Researcher: The target is PqqD, the pyrroloquinoline quinone biosynthesis peptide chaperone from Paracoccus: MTVQNRVAPAEPGDPGFVAPDPDPPLTDDTVPYLPRGVRLAHDRVRDMRVLLAPERAIQLVAIGDAILSALDGRTLGRIVADLAAAYGAPRDQIDADVRAFLQGLIDRRMVFVRLP

The starting nanobody, numbered sequentially along its chain, is: QVQLQESGGGLVQAGGSLTLSCAVSGLTRPIGVMGWFRQAPGKEREFVAAIVSIDGSTYYTDSVKGRFTISRDNAKNTVFLQMNSLKPEDTAVYYCAAETNLFALLPFDEAFYAYWGQGTQVTVSS

Folding the sequences together gives this model.
């Protein structure tokens, strides 16, 4: 094993440091995902699904679990279409409500967004 | 305007039962979740129960599980809270709350409900 397989990123304050780009906005063509350290789990004490992060947990109702379980590499547009089909609700309402749910988690840094 | 009106509160002896109801009017969108909260004197308002419209699932705070049942009459936009085996600790003002987002992030958190009733007093005597 050689040191050249491991290049440390520049640290704040180093010459040449560049701040990471912000995540892209949540749009139909972007991919929401759970960042490292955030995962779905089962809370055995409450018999409920939870979204776990390093210093907090959010208890999930069934539909919240369904949305977060769909964060598997699909674009937001595809997720909305699949949920609209599964629940038989108007697409426009599903789209608005899913975006509001995910945006709340993005604001809490529990969901991130990337380009495909 | 959206209005939530609670009814069914009153005085009851410990071990007794009450049914609260909440009628909702003035909505332009279907209700996504309805909940009950309560506030005892000198305490913060706390979650009691919720019913999620899209799948009918129900959720309860631990101290009321097995004693309280939330239910809904979809035809009338009315939610009910059946309260059995009442204890003096259940004495509080009970508030109905509603949210139209089908995917309420935290139905346990009062901050996510857009619409509130004025409350109905429940008093459980020992």
């Amino acid at each position: 094993m050689t040191v050249q397989n491991r290049v440390a990123p520049a640290e704040p304050g180093d010459p040449g440091f560049v701040a990471p780009d912000p995540d892209p906005p949540l749009t139909d063509d972007t991919v929401p995902y759970l960042p490292r350290g955030v995962r779905l789990a089962h809370d055995r004490v409450r018999d409920m699904r939870v979204l776990l992060a390093p210093e907090r947990a959010i208890q999930l109702v069934a539909i919240g679990d369904a949305i977060l379980s769909a964060l598997d590499g699909r674009t937001l547009g595809r997720i909305v279409a699949d949920l609209a089909a599964a629940y038989g609700a108007p697409r426009d309402q599903i789209d608005a409500d899913v975006r509001a749910f995910l945006q709340g988690l993005i604001d809490r840094r529990m969901v991130f967004v990337r380009l495909p | 305007q959206v209005q939530l009106q609670e009814s069914g509160g009153g005085l009851v002896q410990a071990g007794g039962s009450l049914t609260l109801s909440c009628a909702v009017s003035g909505l332009t969108r279907p209700i996504g979740v309805m909940g009950w909260f309560r506030q005892a004197p000198g305490k913060e308002r706390e979650f009691v129960a919720a019913i999620v419209s899209i799948d009918g699932s129900t959720y309860y705070t631990d101290s009321v599980k097995g004693r309280f049942t939330i239910s809904r009459d979809n035809a009338k936009n009315t939610v009910f809270l059946q309260m059995n085996s009442l204890k003096p600790e259940d004495t509080a003002v009970y508030y109905c709350a509603a949210e139209t987002n089908l995917f309420a992030l935290l139905p346990f958190d009062e901050a996510f409900y857009a619409y509130w009733g004025q409350g109905t007093q429940v008093t459980v005597s020992s």

Where does it sit?

Modeller: Against the target's stretch from Ile58 to Ile67 and the helices bearing Tyr87, Asp97 and Phe101, mainly through CDR2 and CDR3. Every structure and binding outcome here is computed, with nothing measured.

Researcher: The first trial is D55E. The binder's Asp55, in CDR2, grazes the target's Ala62 and Ile63. What happens?

Modeller: The swap is predicted to weaken binding, and the complex is too uncertain to read contacts from. Glutamate keeps the charge, so its extra length may be the trouble.

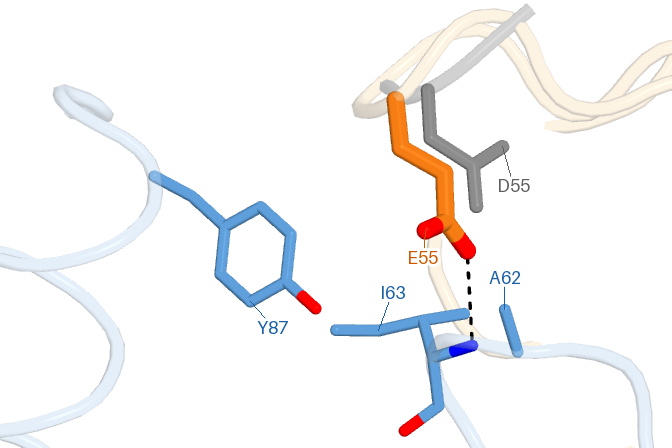
D55E near the target's Ala62, Ile63 and Tyr87, with the old side chain gray, the new one orange and target residues blue. Dashes in these pictures mark polar contacts in a single prediction; the text counts only contacts that most of the models share.

Researcher: Next is V52H+N101D+L102W. Val52 brushes the target's Val61. In CDR3, Asn101 rests against the target's Asp97, while Leu102 touches Gln93 and Asp97, hydrogen-bonding to the latter through its own backbone.

Modeller: This comes out far behind in the prediction, with no reliable placement. An acid beside Asp97 could be repelled and the larger rings could crowd the site, but the effects can't be separated.

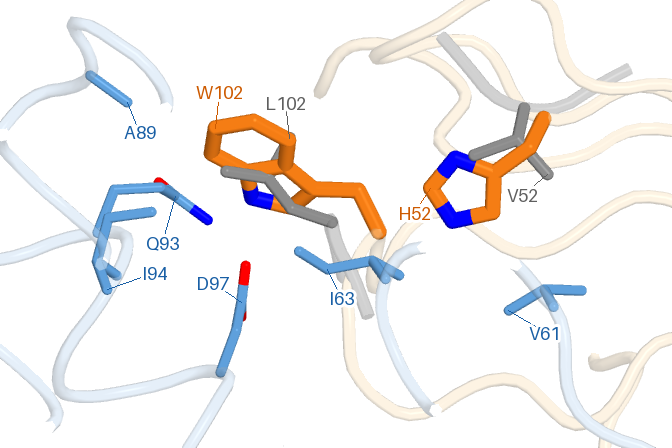
L102W and V52H with the target's Val61, Ile63, Gln93 and Asp97.

Researcher: And N101S+L105I+F108H, all in CDR3? Asn101 meets the target's Asp97, the binder's Leu105 meets the target's Phe101 and Leu105, and Phe108 covers its Met48, Gln59 and Val61.

Modeller: The modelled interaction gets much weaker, and the arrangement is uncertain. Polar histidine may suit that largely greasy patch poorly, though no single swap can be blamed.

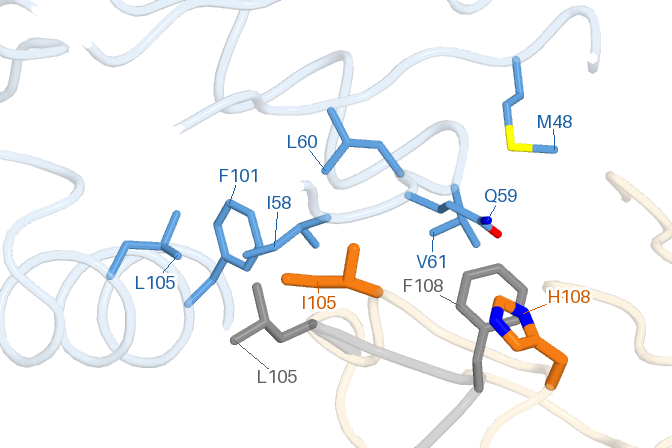
L105I and F108H with the target's Met48, Gln59, Val61, Phe101 and Leu105.

Researcher: What about N101Y alone, replacing the asparagine against the target's Asp97?

Modeller: It falls behind the starting design in the prediction. No dependable pose emerges, so poor tolerance of a bulky ring is only a guess.

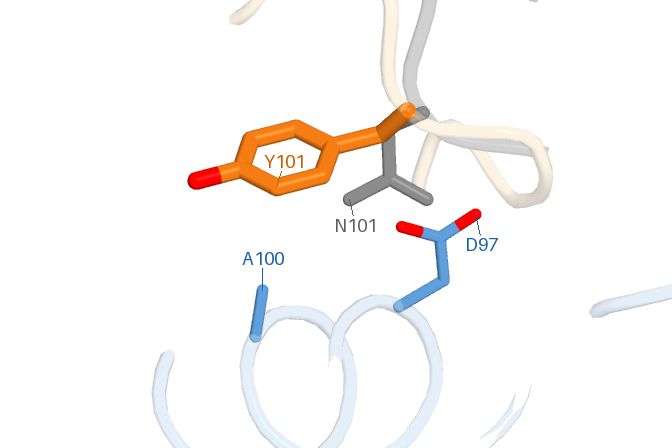
N101Y beside the target's Asp97 and Ala100.

Researcher: Then P107I, where the CDR3 proline lies against the target's Val61?

Modeller: That is predicted to strengthen binding, and it becomes the running best. Isoleucine touches the same valine, so the contacts alone don't explain the gain. It may fit that nonpolar neighbour more snugly, or free the backbone from proline's constraint.

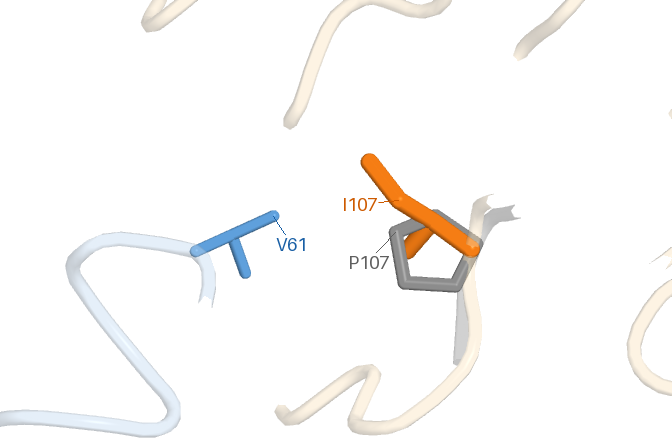
P107I beside the target's Val61.

Researcher: With Ile107 in place, how does N101Y fare at the contact with the target's Asp97?

Modeller: The modelled interaction again gets weaker. This time the tyrosine can be placed, touching the target's Asp97 and Ala100. Reaching further brings no benefit, which suggests a compact side chain fits better.

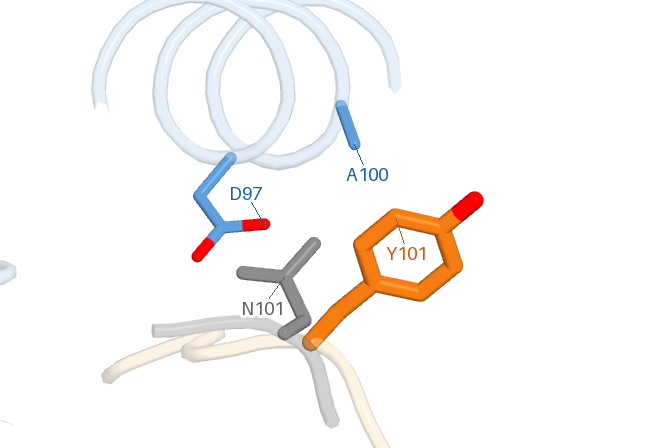
N101Y in the Ile107 design, with the target's Asp97 and Ala100.

Researcher: Now Y59T. This CDR2 tyrosine lies against the target's Met48 and Val61 and hydrogen-bonds to the backbone of Ala62.

Modeller: It comes out behind in the prediction. Threonine only skims Val61, the hydrogen bond goes, and the binder's Phe108 loses Val61 too. The large side chain may help organize this patch.

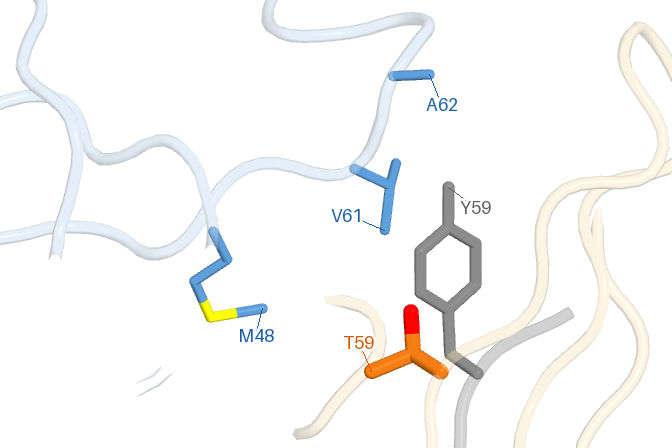
Y59T with the target's Met48, Val61 and Ala62.

Researcher: What does D55T do? In the running best, Asp55 lightly touches the target's Ala62, Ile63 and Tyr87.

Modeller: It is predicted to weaken binding sharply, leaving the docking uncertain. Since a longer acid and a small neutral residue both lose ground, aspartate may matter for the shape of CDR2.

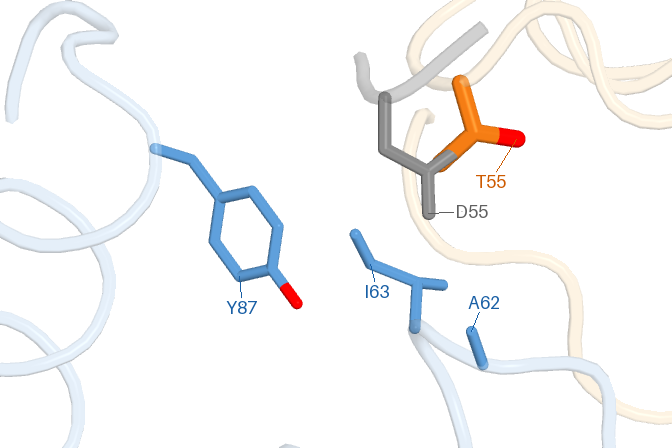
D55T near the target's Ala62, Ile63 and Tyr87.

Researcher: And Y59Q, replacing the tyrosine that touches the target's Met48 and Val61 and bonds to Ala62?

Modeller: The prediction puts it far behind. Glutamine keeps Val61 but neither Met48 nor the hydrogen bond, and Phe108 again loses Val61. A flexible polar chain seems a poor substitute for the ring.

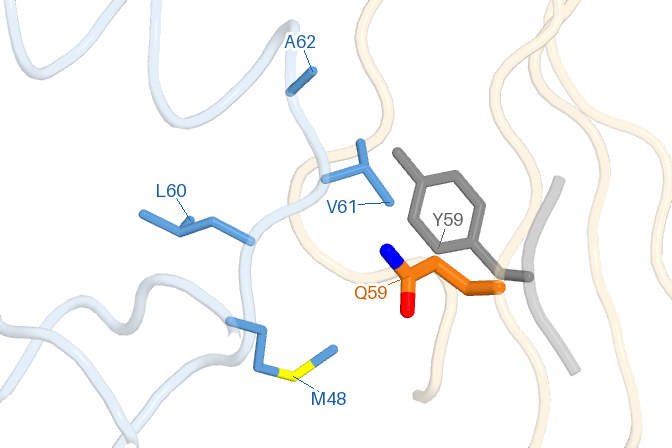
Y59Q with the target's Met48, Leu60, Val61 and Ala62.

Researcher: Next comes I54L+L106F+F112Q. Ile54 in CDR2 contacts the target's Ile63 and Tyr87. In CDR3, Leu106 grazes the target's Ile58 and Arg108, and Phe112 has no lasting contact.

Modeller: The modelled interaction gets stronger, and all three swaps join the running best. Leu54 keeps the same partners, Phe106 sits more firmly against Ile58 and Arg108, and Gln112 stays clear. The binder's Pro30, Val52 and Phe103 also gain the target's Gln93, Ile63 and Tyr87, respectively. Closer packing is a plausible cause, but no swap can take individual credit.

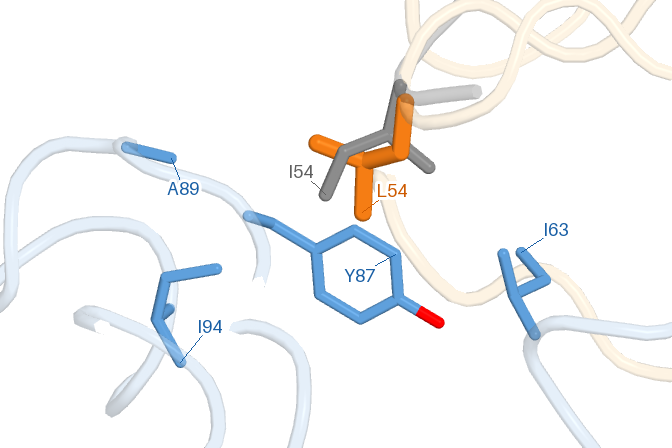
I54L with the target's Ile63, Tyr87, Ala89 and Ile94.

Researcher: What about L105I by itself? The binder's leucine now touches the target's Ile58, Phe101 and Leu105.

Modeller: It comes out ahead in the prediction and is carried forward. Isoleucine keeps Phe101 but trades the other partners for Val61, Ile63 and Gly64. The binder's Asn101 gains a hydrogen bond to the Asp97 backbone, Phe103 exchanges Ile63 and Tyr87 for Leu83, and Phe106 exchanges Arg108 for the target's Leu105. Branching nearer the backbone may reseat the loop. Its earlier loss may therefore reflect the accompanying swaps or the different background.

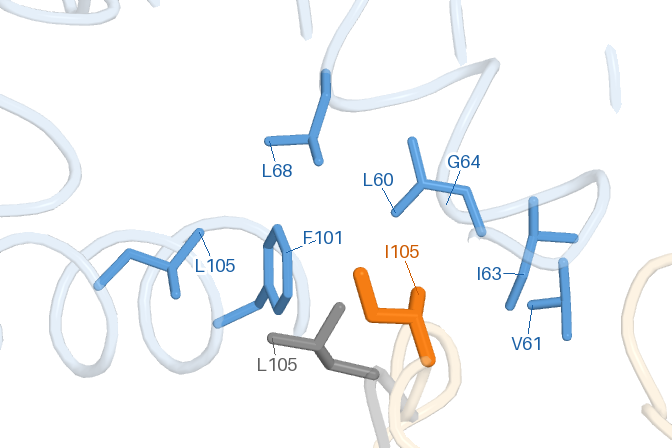
L105I with the target's Val61, Ile63, Gly64, Phe101 and Leu105.

Researcher: Then F103Y? This CDR3 phenylalanine sits among the target's Ile67, Leu83, Ile94, Asp97, Val98 and Phe101.

Modeller: Predicted binding weakens greatly, and the variant has no trustworthy pose. The pocket is mostly hydrophobic, so the added hydroxyl probably lacks room or a polar partner.

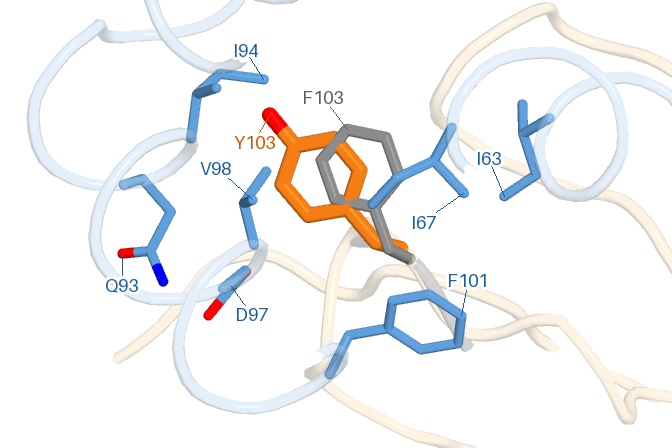
F103Y laid onto the earlier design's pose, with the target's Ile67, Ile94, Asp97, Val98 and Phe101.

Researcher: How about Y59W? Tyr59 currently touches the target's Val61 and bonds to the Ala62 backbone.

Modeller: The prediction is about level, so tyrosine stays. Tryptophan lacks the hydrogen bond but contacts Met48 as well as Val61, and its broader ring may compensate.

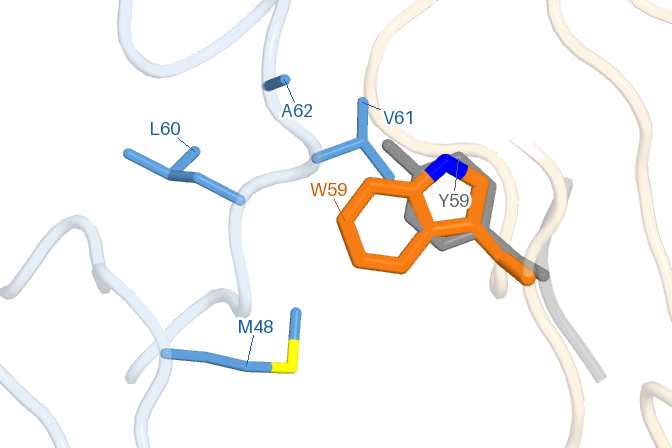
Y59W with the target's Met48, Leu60, Val61 and Ala62.

Researcher: And D55I, where the aspartate now rests against the target's Ile63?

Modeller: The modelled interaction gets much weaker. Isoleucine contacts Ala62, Ile63 and Tyr87, and the binder's Phe103 regains Ile63, although Phe108 loses Val61. The added contacts don't explain the result, but a role for aspartate in shaping the loop would fit all three replacements.

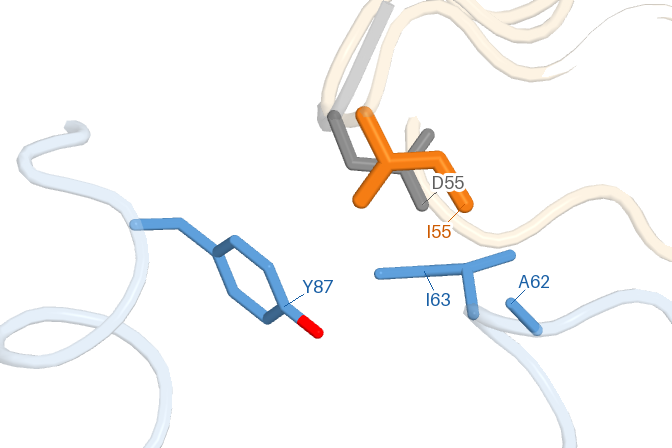
D55I with the target's Ala62, Ile63 and Tyr87.

Researcher: What of Y59F, removing the hydroxyl from the tyrosine that meets the target's Val61 and Ala62?

Modeller: It lands far behind in the prediction. The ring keeps Val61, but the hydrogen bond disappears and Phe108 loses Val61. This position seems to need either tyrosine's bond or tryptophan's breadth, both of which preserve that Phe108 contact.

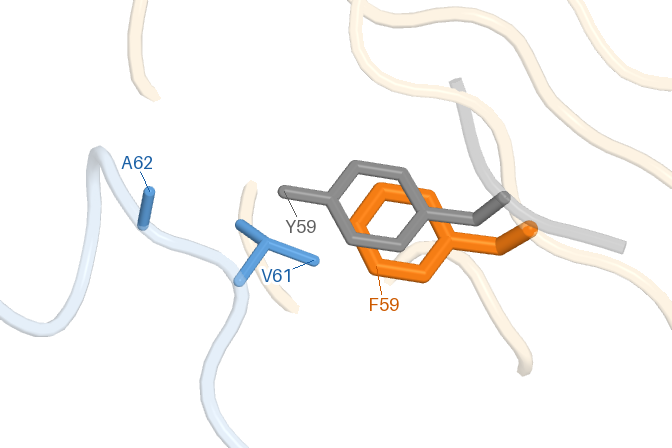
Y59F with the target's Val61 and Ala62.

Researcher: Which design is best overall?

Modeller: The one carrying I54L+L105I+L106F+P107I+F112Q. It is predicted to bind far more strongly than the start, with a confidently modelled interface: QVQLQESGGGLVQAGGSLTLSCAVSGLTRPIGVMGWFRQAPGKEREFVAAIVSLDGSTYYTDSVKGRFTISRDNAKNTVFLQMNSLKPEDTAVYYCAAETNLFAIFIFDEAQYAYWGQGTQVTVSS

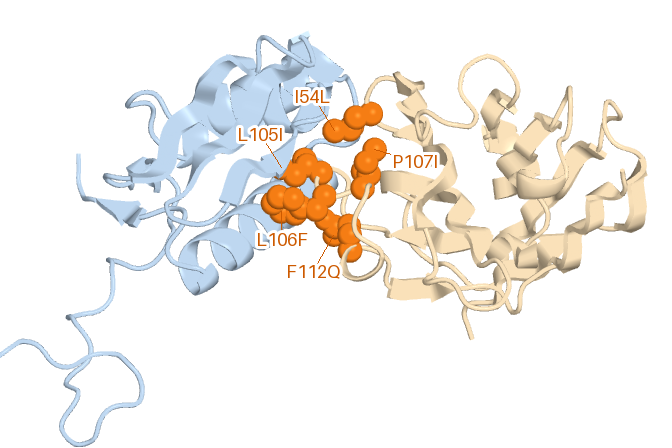
The final complex, with the target pale blue, the binder pale orange and side chains that differ from the start as orange spheres.

Researcher: So what does this target want from a binder?

Modeller: The predictions favor a hydrophobic CDR3 with Phe103 in the pocket lined by the target's Ile67, Leu83, Ile94, Val98 and Phe101. They favor isoleucine at binder positions 105 and 107, both meeting the target's Val61 alongside Phe108. Compact Asn101 and the backbone of Leu102 supply hydrogen bonds to the target's Asp97. Phe106 against the target's Ile58, and Leu54 against its Ile63 and Tyr87, are supported only as part of a combined change.

In CDR2, they favor keeping Asp55, with tyrosine or tryptophan at 59. They argue against a hydroxyl on Phe103, tyrosine at 101, and threonine, glutamine or phenylalanine at 59. Extra contacts alone are a poor guide, as isoleucine at 55 and tyrosine at 101 both add some yet weaken predicted binding.